A binder for this site on an archease domain-containing protein from Planctomycetota faces two kinds of chemistry. An exposed strand edge offers backbone hydrogen bonds, while the neighboring helix mixes hydrophobic side chains with acids and arginines. The structures here are models, and every effect on binding is a prediction drawn from them, not a measurement.

Target: MAPGFEFFDHTADLGIRVFALDRWALVPAAVEALYAAIGELVPGRDGEAAGFTFVGTAAASLLRDFMAELLVAFETRAIMLTDVSVRVFEDDRLEVGGSFRPVDHDRSVLLREVKAITYHELSLEKTGAGWEARIIIDI

Starting minibinder: MIIYTHIRTPDSIIRIIRIEDGGETYYLELETPAGPDSDRRFREELLRFFRENPEALEAYERLLQ

In silico complex, binder last:
């Protein structure tokens, strides 16, 4: 099964289920899910190299923390991460690279105001088919 | 090049952003209590940092060109 995501209803919030055969592949899928929750976003042509290192104690929290950093970048500078590559995704460490690009406002459509990436019912677990993460976002 | 470091401990989150542009380096280091307000505090401090350091903002905004 290819990496992917789906949305699910969670009261006034929105749930994201991310799934993949490998744990590291949850990361690019979660990035796609975040931007899909915000809208139909088109990145501009020029990009700037960006690198990320997260240190913690739980893989679910590291993934949530990465998504939250991307949300702040979108909110403050109207930029989005493309060409996502994962160097390390362990229980205590996440290292990701990519290219920050401006959002093309003329070609993009905003669908939701994503206010926060919450800790509510946050999970990342091995499944029979691979790996799954669940993240609730505040809209 | 923009480099983010994010260290979570039980009590706090330490964030470091390093912006490298043409041989110049700009950076912000921030520690907040761990908890639901940490992301909002970071967003506010990041905006303050750019307001007080326009050369860092210019370096960061090269992504828009």
């Amino acid at each position: 099964m290819a990496p992917g995501f789906e949305f699910f209803d969670h009261t006034a919030d929105l749930g994201i289920r991310v799934f993949a055969l490998d744990r590291w592949a949850l990361v690019p899928a979660a990035v796609e899910a975040l931007y899909a929750a915000i809208g139909e976003l088109v990145p501009g042509r020029d990009g700037e190299a960006a690198g990320f290192t997260f240190v913690g104690t739980a893989a679910a929290s590291l993934l949530r923390d990465f998504m939250a950093e991307l949300l702040v970048a979108f909110e403050t500078r109207a930029i989005m991460l493309t060409d996502v590559s994962v160097r390390v995704f362990e229980d205590d460490r996440l290292e990701v690279g990519g290219s920050f690009r401006p959002v093309d406002h003329d070609r993009s459509v905003l669908l939701r105001e994503v206010k926060a990436i919450t800790y509510h019912e946050l999970s990342l677990e091995k499944t029979g088919a691979g790996w799954e993460a669940r993240i609730i976002i505040d809209i | 090049m923009i480099i983010y470091t994010h260290i979570r401990t039980p009590d706090s989150i330490i964030r470091i952003i390093r912006i490298e542009d043409g041989g110049e380096t700009y950076y912000l280091e921030l520690e907040t209590p761990a908890g639901p307000d940490s992301d909002r505090r970071f967003r506010e401090e990041l905006l303050r940092f750019f307001r007080e350091n326009p050369e860092a903002l210019e370096a960061y905004e090269r992504l828009l060109q």

The binder's first strand paired with that edge, and its two helices lay against the target's helix and nearby residues. Below, edited residues are the binder's, and their contact partners are the target's.

## Mutant 1

His6→Val changed a first-strand residue that paired with the backbone of Thr53 and Val55 and touched Phe54, Asp65 and Glu69. The mutant was predicted to bind about as tightly as the start, which was retained. Valine lost only the Asp65 contact, suggesting that the imidazole was dispensable.

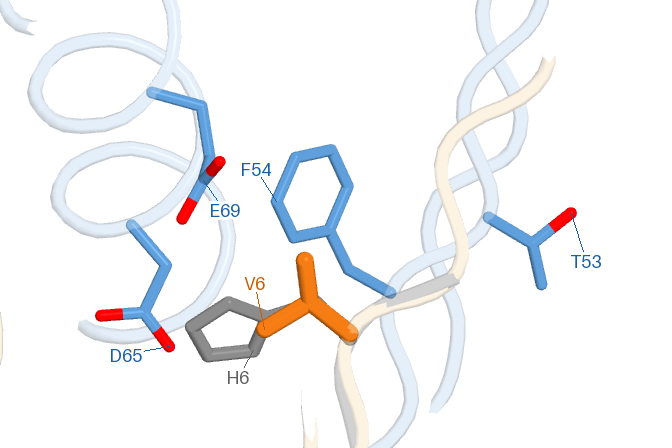
His6→Val beside Thr53, Phe54, Asp65 and Glu69, with the old side chain gray, the new one orange and target residues blue. These views use one predicted model apiece and draw its polar contacts as dashes; the discussion ignores those that don't recur across predictions.

## Mutant 2

Arg8→Ile/Tyr60→Gln replaced a strand arginine that met Val55, Asp65 and Tyr119, and a second-helix tyrosine resting on Arg77. The predicted outcome was a steep decline. Gln60 hydrogen-bonded to Arg77, but Ile8 kept only its backbone pairing with Val55. Losing the Asp65 salt bridge and Tyr119 hydrogen bond may have been costly, though neither edit was tested alone.

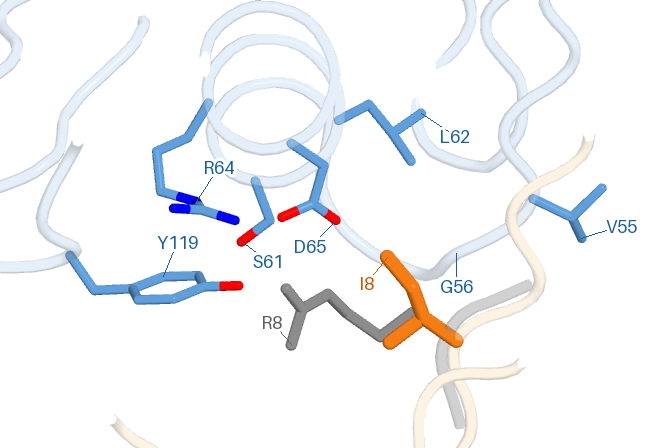
Arg8→Ile near Val55, Asp65 and Tyr119.

## Mutant 3

Tyr4→Phe/Arg8→Lys/Asp39→Trp altered the strand tyrosine lying against Phe52 and Phe100, the arginine at Asp65, and a first-helix aspartate salt-bridged to Arg64. These edits were expected to make binding far weaker. No reliable bound arrangement emerged, so contacts could not explain the loss.

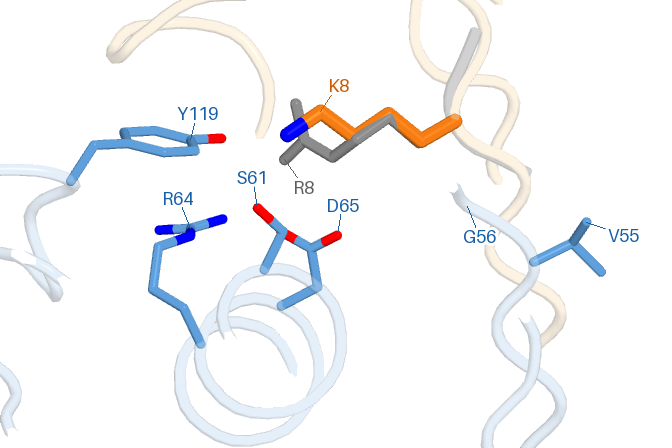
Arg8→Lys, overlaid on the earlier pose, near Asp65 and Tyr119.

## Mutant 4

Ile7→Lys changed a strand residue touching only Val55. The swap left an equally good predicted binder and was not kept. Lysine still touched Val55, probably through the hydrocarbon part of its side chain.

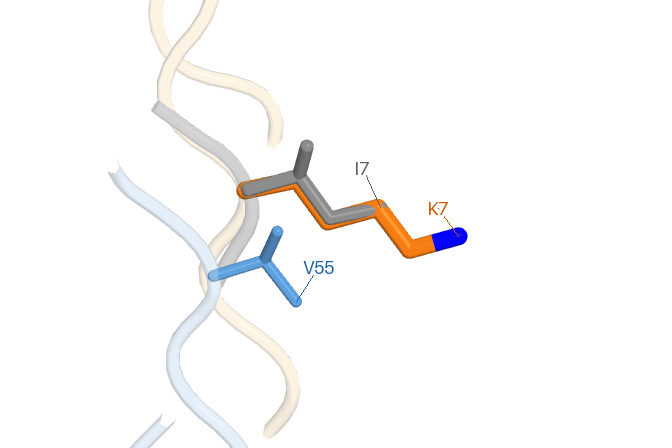
Ile7→Lys beside Val55.

## Mutant 5

Ile3→Thr/Arg8→Phe/Asp39→Arg changed a strand residue grazing Gly51, along with the partners of Asp65 and Arg64. This mutant was predicted to engage the target far less tightly. Its placement was uncertain. Phenylalanine cannot form a salt bridge, and Arg39 might repel target Arg64, but both explanations remained conjecture.

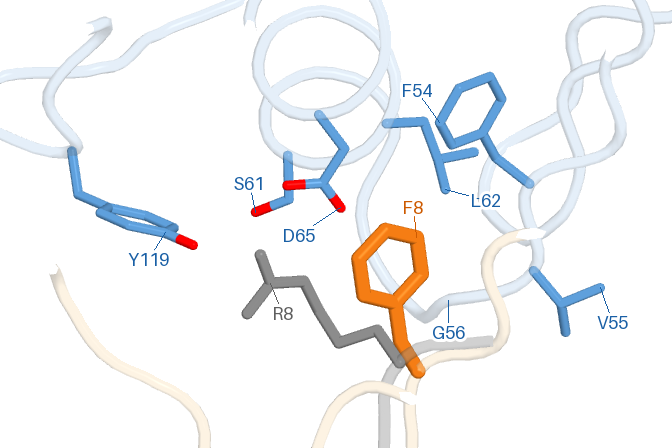
Arg8→Phe, overlaid on the earlier pose, near Phe54, Asp65 and Tyr119.

## Mutant 6

Met1→Lys/Tyr4→Lys/Gly35→Met replaced residues touching Glu48 and Ala49, Phe52 and Phe100, and, faintly, Tyr119, respectively. Computed binding declined sharply. Backbone hydrogen bonds survived, but Lys1 lost Ala49, Lys4 lost Phe100, and loop residue Met35 found no stable partner. Charges probably suited this hydrophobic stretch poorly.

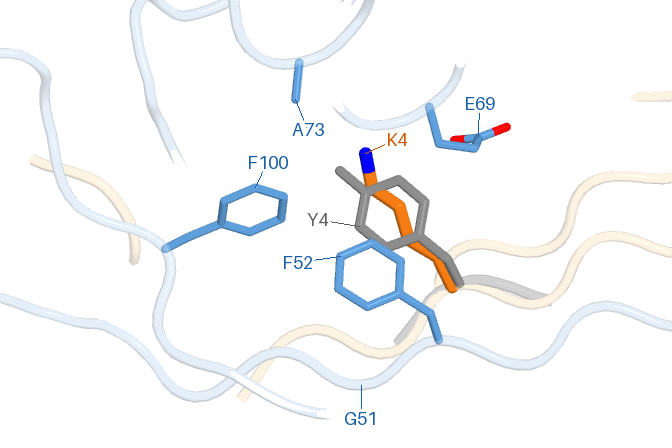
Tyr4→Lys near Phe52 and Phe100.

## Mutant 7

His6→Asp/Leu57→Met/Gln65→Pro changed the histidine at Phe54, a second-helix leucine on Arg77, and the terminal residue brushing Asp46. The edits were expected to weaken binding greatly. The binder shifted: Asp6 paired with Gly51, Pro65 touched Val55, and Met57 lost contact. Repulsion from target Asp65 and Glu69 may have disfavored aspartate in the original alignment.

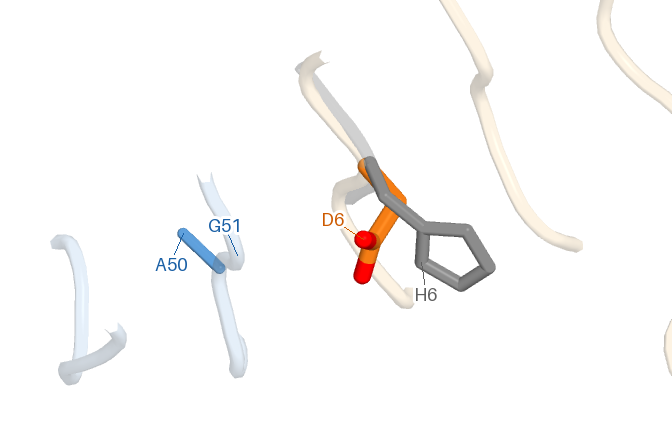
His6→Asp near Ala50 and Gly51, with the earlier binder overlaid on the mutant.

## Mutant 8

Ile7→Tyr revisited the residue on Val55. The swap left a weaker predicted binder. Tyrosine still touched Val55, so contacts offered no explanation; perhaps a rigid ring fitted less easily than isoleucine or lysine.

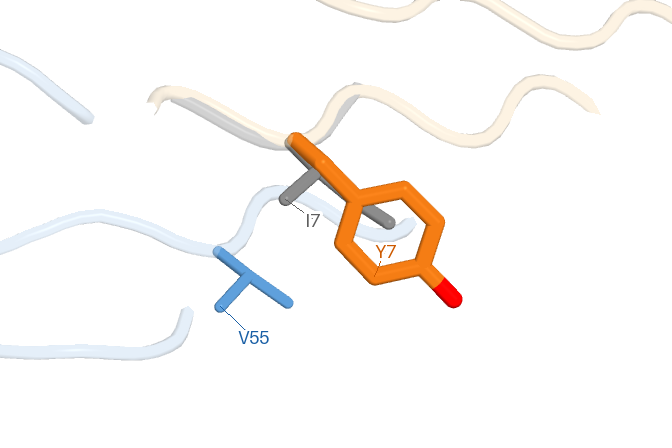
Ile7→Tyr beside Val55.

## Mutant 9

Tyr4→Asp/His6→Asn replaced the strand residues lying against Phe52, Phe100 and Phe54. The mutant was predicted to bind much less tightly. It docked differently, with Asp4 pairing to Thr53 and Asn6 to Gly51. Small polar side chains probably could not hold the strand against the target's aromatic rings.

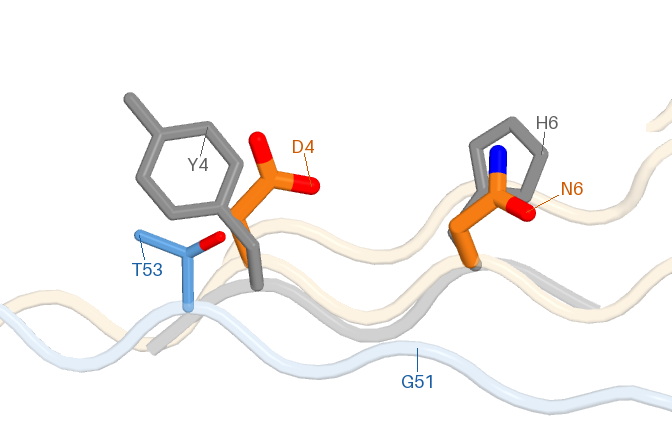
Tyr4→Asp/His6→Asn near Gly51 and Thr53, with the earlier binder overlaid on the mutant.

## Mutant 10

Leu63→Phe enlarged a second-helix residue resting on Glu48. The modeled outcome was a decline. The ring additionally reached Ile79, Phe100, Arg101 and Pro102, while binder Arg43 stopped packing against Glu75. More contact did not mean a better fit, possibly because the bulk nudged the helices.

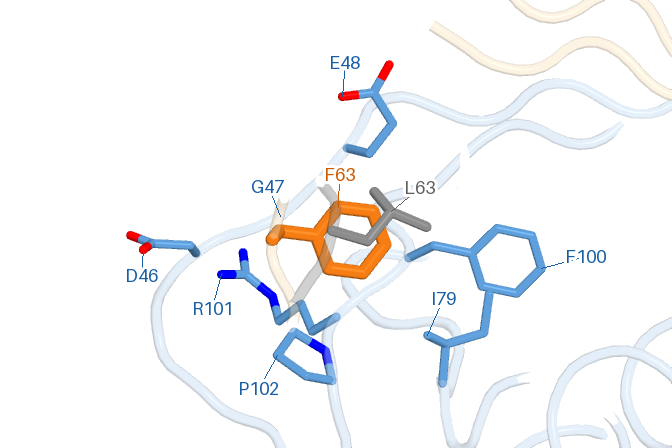
Leu63→Phe among Glu48, Ile79, Phe100, Arg101 and Pro102.

## Mutant 11

His6→Arg changed only the residue beside Phe54, Asp65 and Glu69. It was expected to make binding far weaker. The complex could not be modeled with confidence. Despite the nearby acids, a long charged side chain apparently did not suit a place that accepted valine.

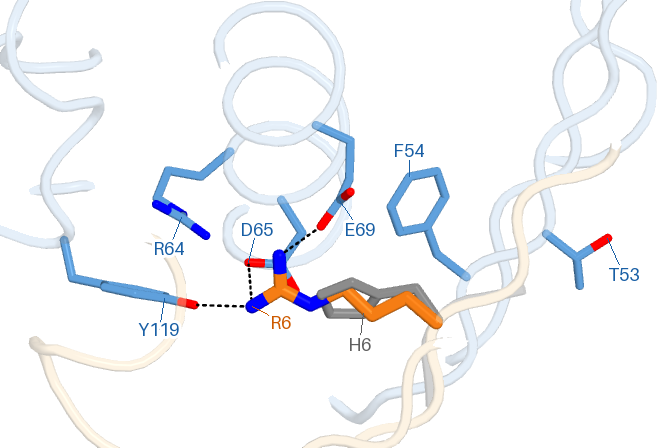
His6→Arg near Phe54, Arg64, Asp65 and Glu69.

## Mutant 12

Arg15→Ala/Leu47→Gly/Glu61→Asp shortened a second-strand residue salt-bridged to Glu69, a first-helix residue on Thr76, and a second-helix residue salt-bridged to Arg77. The swaps left a much weaker predicted binder. Asp61 kept its bridge, whereas Ala15 and Gly47 lost their partners. Those losses, or glycine loosening the helix, could account for the result.

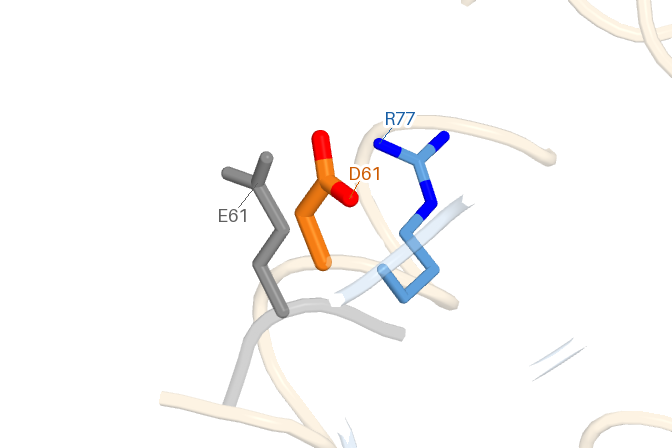
Glu61→Asp beside Arg77.

## Mutant 13

Ile3→Thr changed just the residue grazing Gly51. This mutant was predicted to bind more tightly and became the best design so far. Threonine touched Gly51 just as faintly, leaving the gain unexplained by contacts. It may have preserved strand preference while exposing less hydrophobic surface.

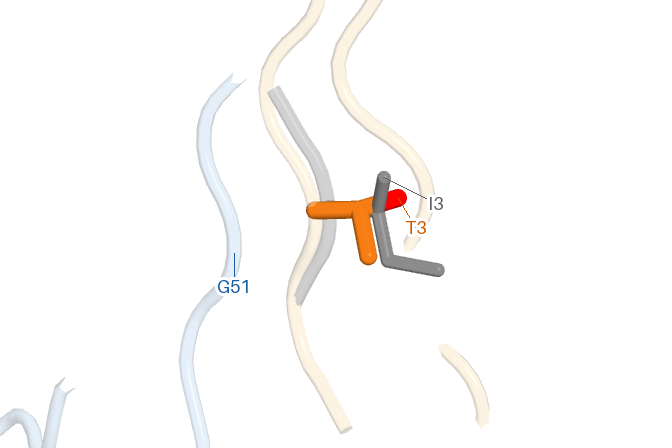
Ile3→Thr beside Gly51.

## Mutant 14

Tyr4→Phe, made with Thr3 in place, removed the hydroxyl from the ring against Phe52 and Phe100. Predicted binding was essentially unchanged, and tyrosine stayed. Phenylalanine preserved both contacts and the backbone pairing, so the hydroxyl seemed unnecessary and this edit an unlikely cause of mutant 3's loss.

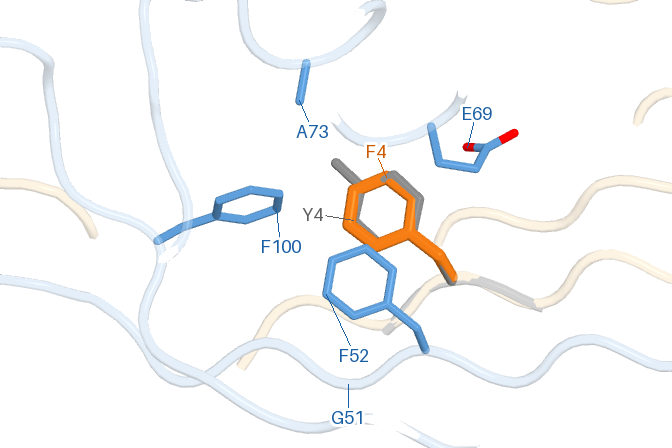
Tyr4→Phe near Phe52 and Phe100.

## Mutant 15

Tyr4→Ile/Phe42→Tyr/Arg43→Ala changed that same ring and two first-helix residues: Phe42 touched Glu69 and Val72, while Arg43 touched Val72 and Thr76 and salt-bridged Glu75. The edits were expected to tighten binding, and all were carried forward. Ile4 retained Phe52, binder Ile2 reached Phe100, Tyr42 hydrogen-bonded to Glu69, and Ala43 kept only Val72. Repacking or the new hydrogen bond may have helped, but no edit was isolated.

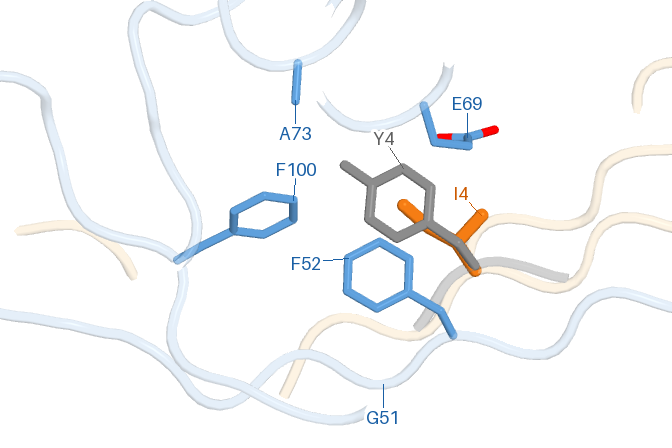
Tyr4→Ile near Phe52 and Phe100.

## Mutant 16

His6→Val/Tyr42→Phe/Leu47→Arg altered the residues at Phe54, Glu69 and Thr76, respectively. The swaps left a predicted binder about equal to the best design so far, and none was kept. Val6 still touched Phe54 and Arg47 touched Thr76, while Phe42 held only Val72. The hydrogen bond to Glu69 thus seemed dispensable, unless the other edits compensated.

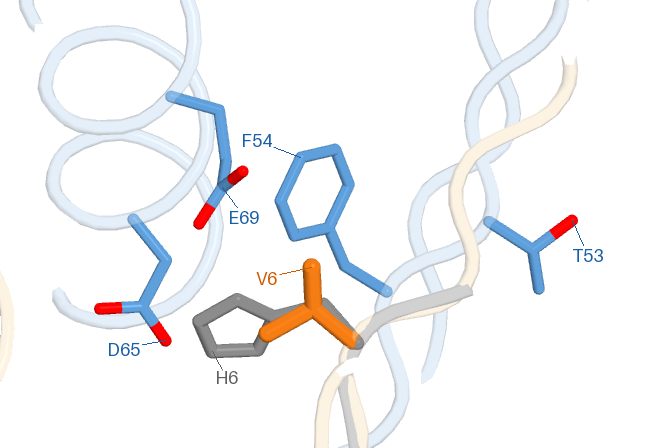
His6→Val beside Thr53, Phe54, Asp65 and Glu69.

## Mutant 17

His6→Phe replaced the imidazole touching Phe54, Asp65 and Glu69. The mutant was predicted to bind about as tightly as the best design so far, and histidine stayed. Phenylalanine reproduced all its contacts, suggesting that uncharged packing was sufficient here.

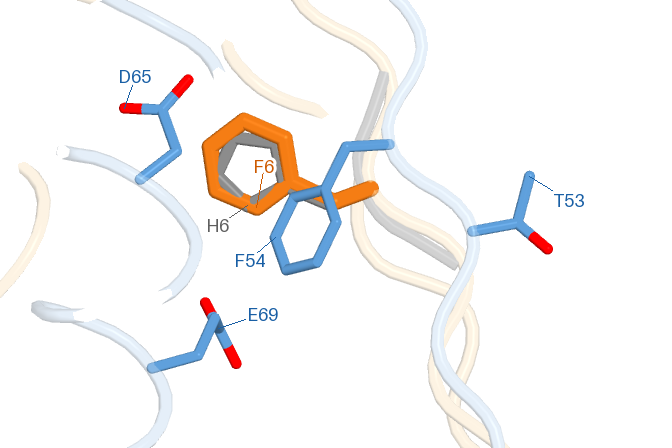
His6→Phe beside Thr53, Phe54, Asp65 and Glu69.

## Mutant 18

His6→Val/Leu30→Phe changed the histidine at Phe54 and a third-strand leucine with no lasting target contact. The predicted outcome was an improvement, and both edits were kept. Val6 touched Phe54 and Glu69, Phe30 stayed off the interface, and binder Tyr42 let go of Glu69. Because valine had previously seemed neutral, Phe30 may have improved the binder's internal packing, though it was never tested alone.

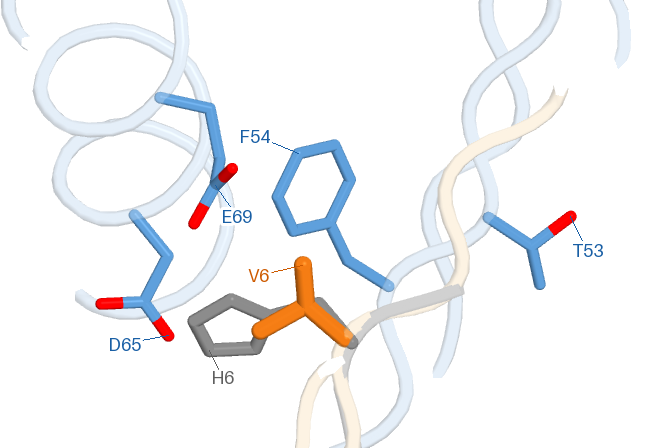
His6→Val beside Thr53, Phe54, Asp65 and Glu69.

## What the target asks of a binder

Mutant 18 was the best design overall, carrying Ile3→Thr/Tyr4→Ile/His6→Val/Leu30→Phe/Phe42→Tyr/Arg43→Ala. It was predicted to bind far better than the start, with a confidently modeled interface.

Final minibinder: MITITVIRTPDSIIRIIRIEDGGETYYLEFETPAGPDSDRRYAEELLRFFRENPEALEAYERLLQ

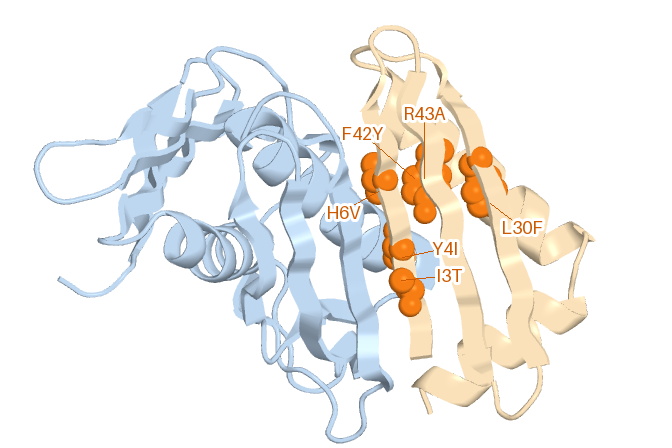
The final complex, with the target pale blue, the binder pale orange and side chains differing from the start as orange spheres.

The predictions favored a strand whose positions 2, 4, 6 and 8 paired with the target backbone from Ala49 to Val55. Hydrophobic side chains at 2 and 4 suited target Phe52 and Phe100, while valine, histidine or phenylalanine at 6 suited Phe54. Threonine was preferred to isoleucine at 3.

Around this strand, the favored designs kept binder Arg8, Arg15, Asp39 and Glu61 opposite target Asp65, Glu69, Arg64 and Arg77, respectively, although no bridge was tested singly. An aromatic residue at 42 and alanine at 43 covered target Val72, and Leu47, Tyr60 and Leu64 extended the packing to target Thr76 and Ile79.

The predictions argued directly against arginine at 6, tyrosine at 7 and phenylalanine at 63. Less certainly, since the evidence came from combined edits, they discouraged charges at 4, small polar residues at 6, and replacing Arg8 or Asp39.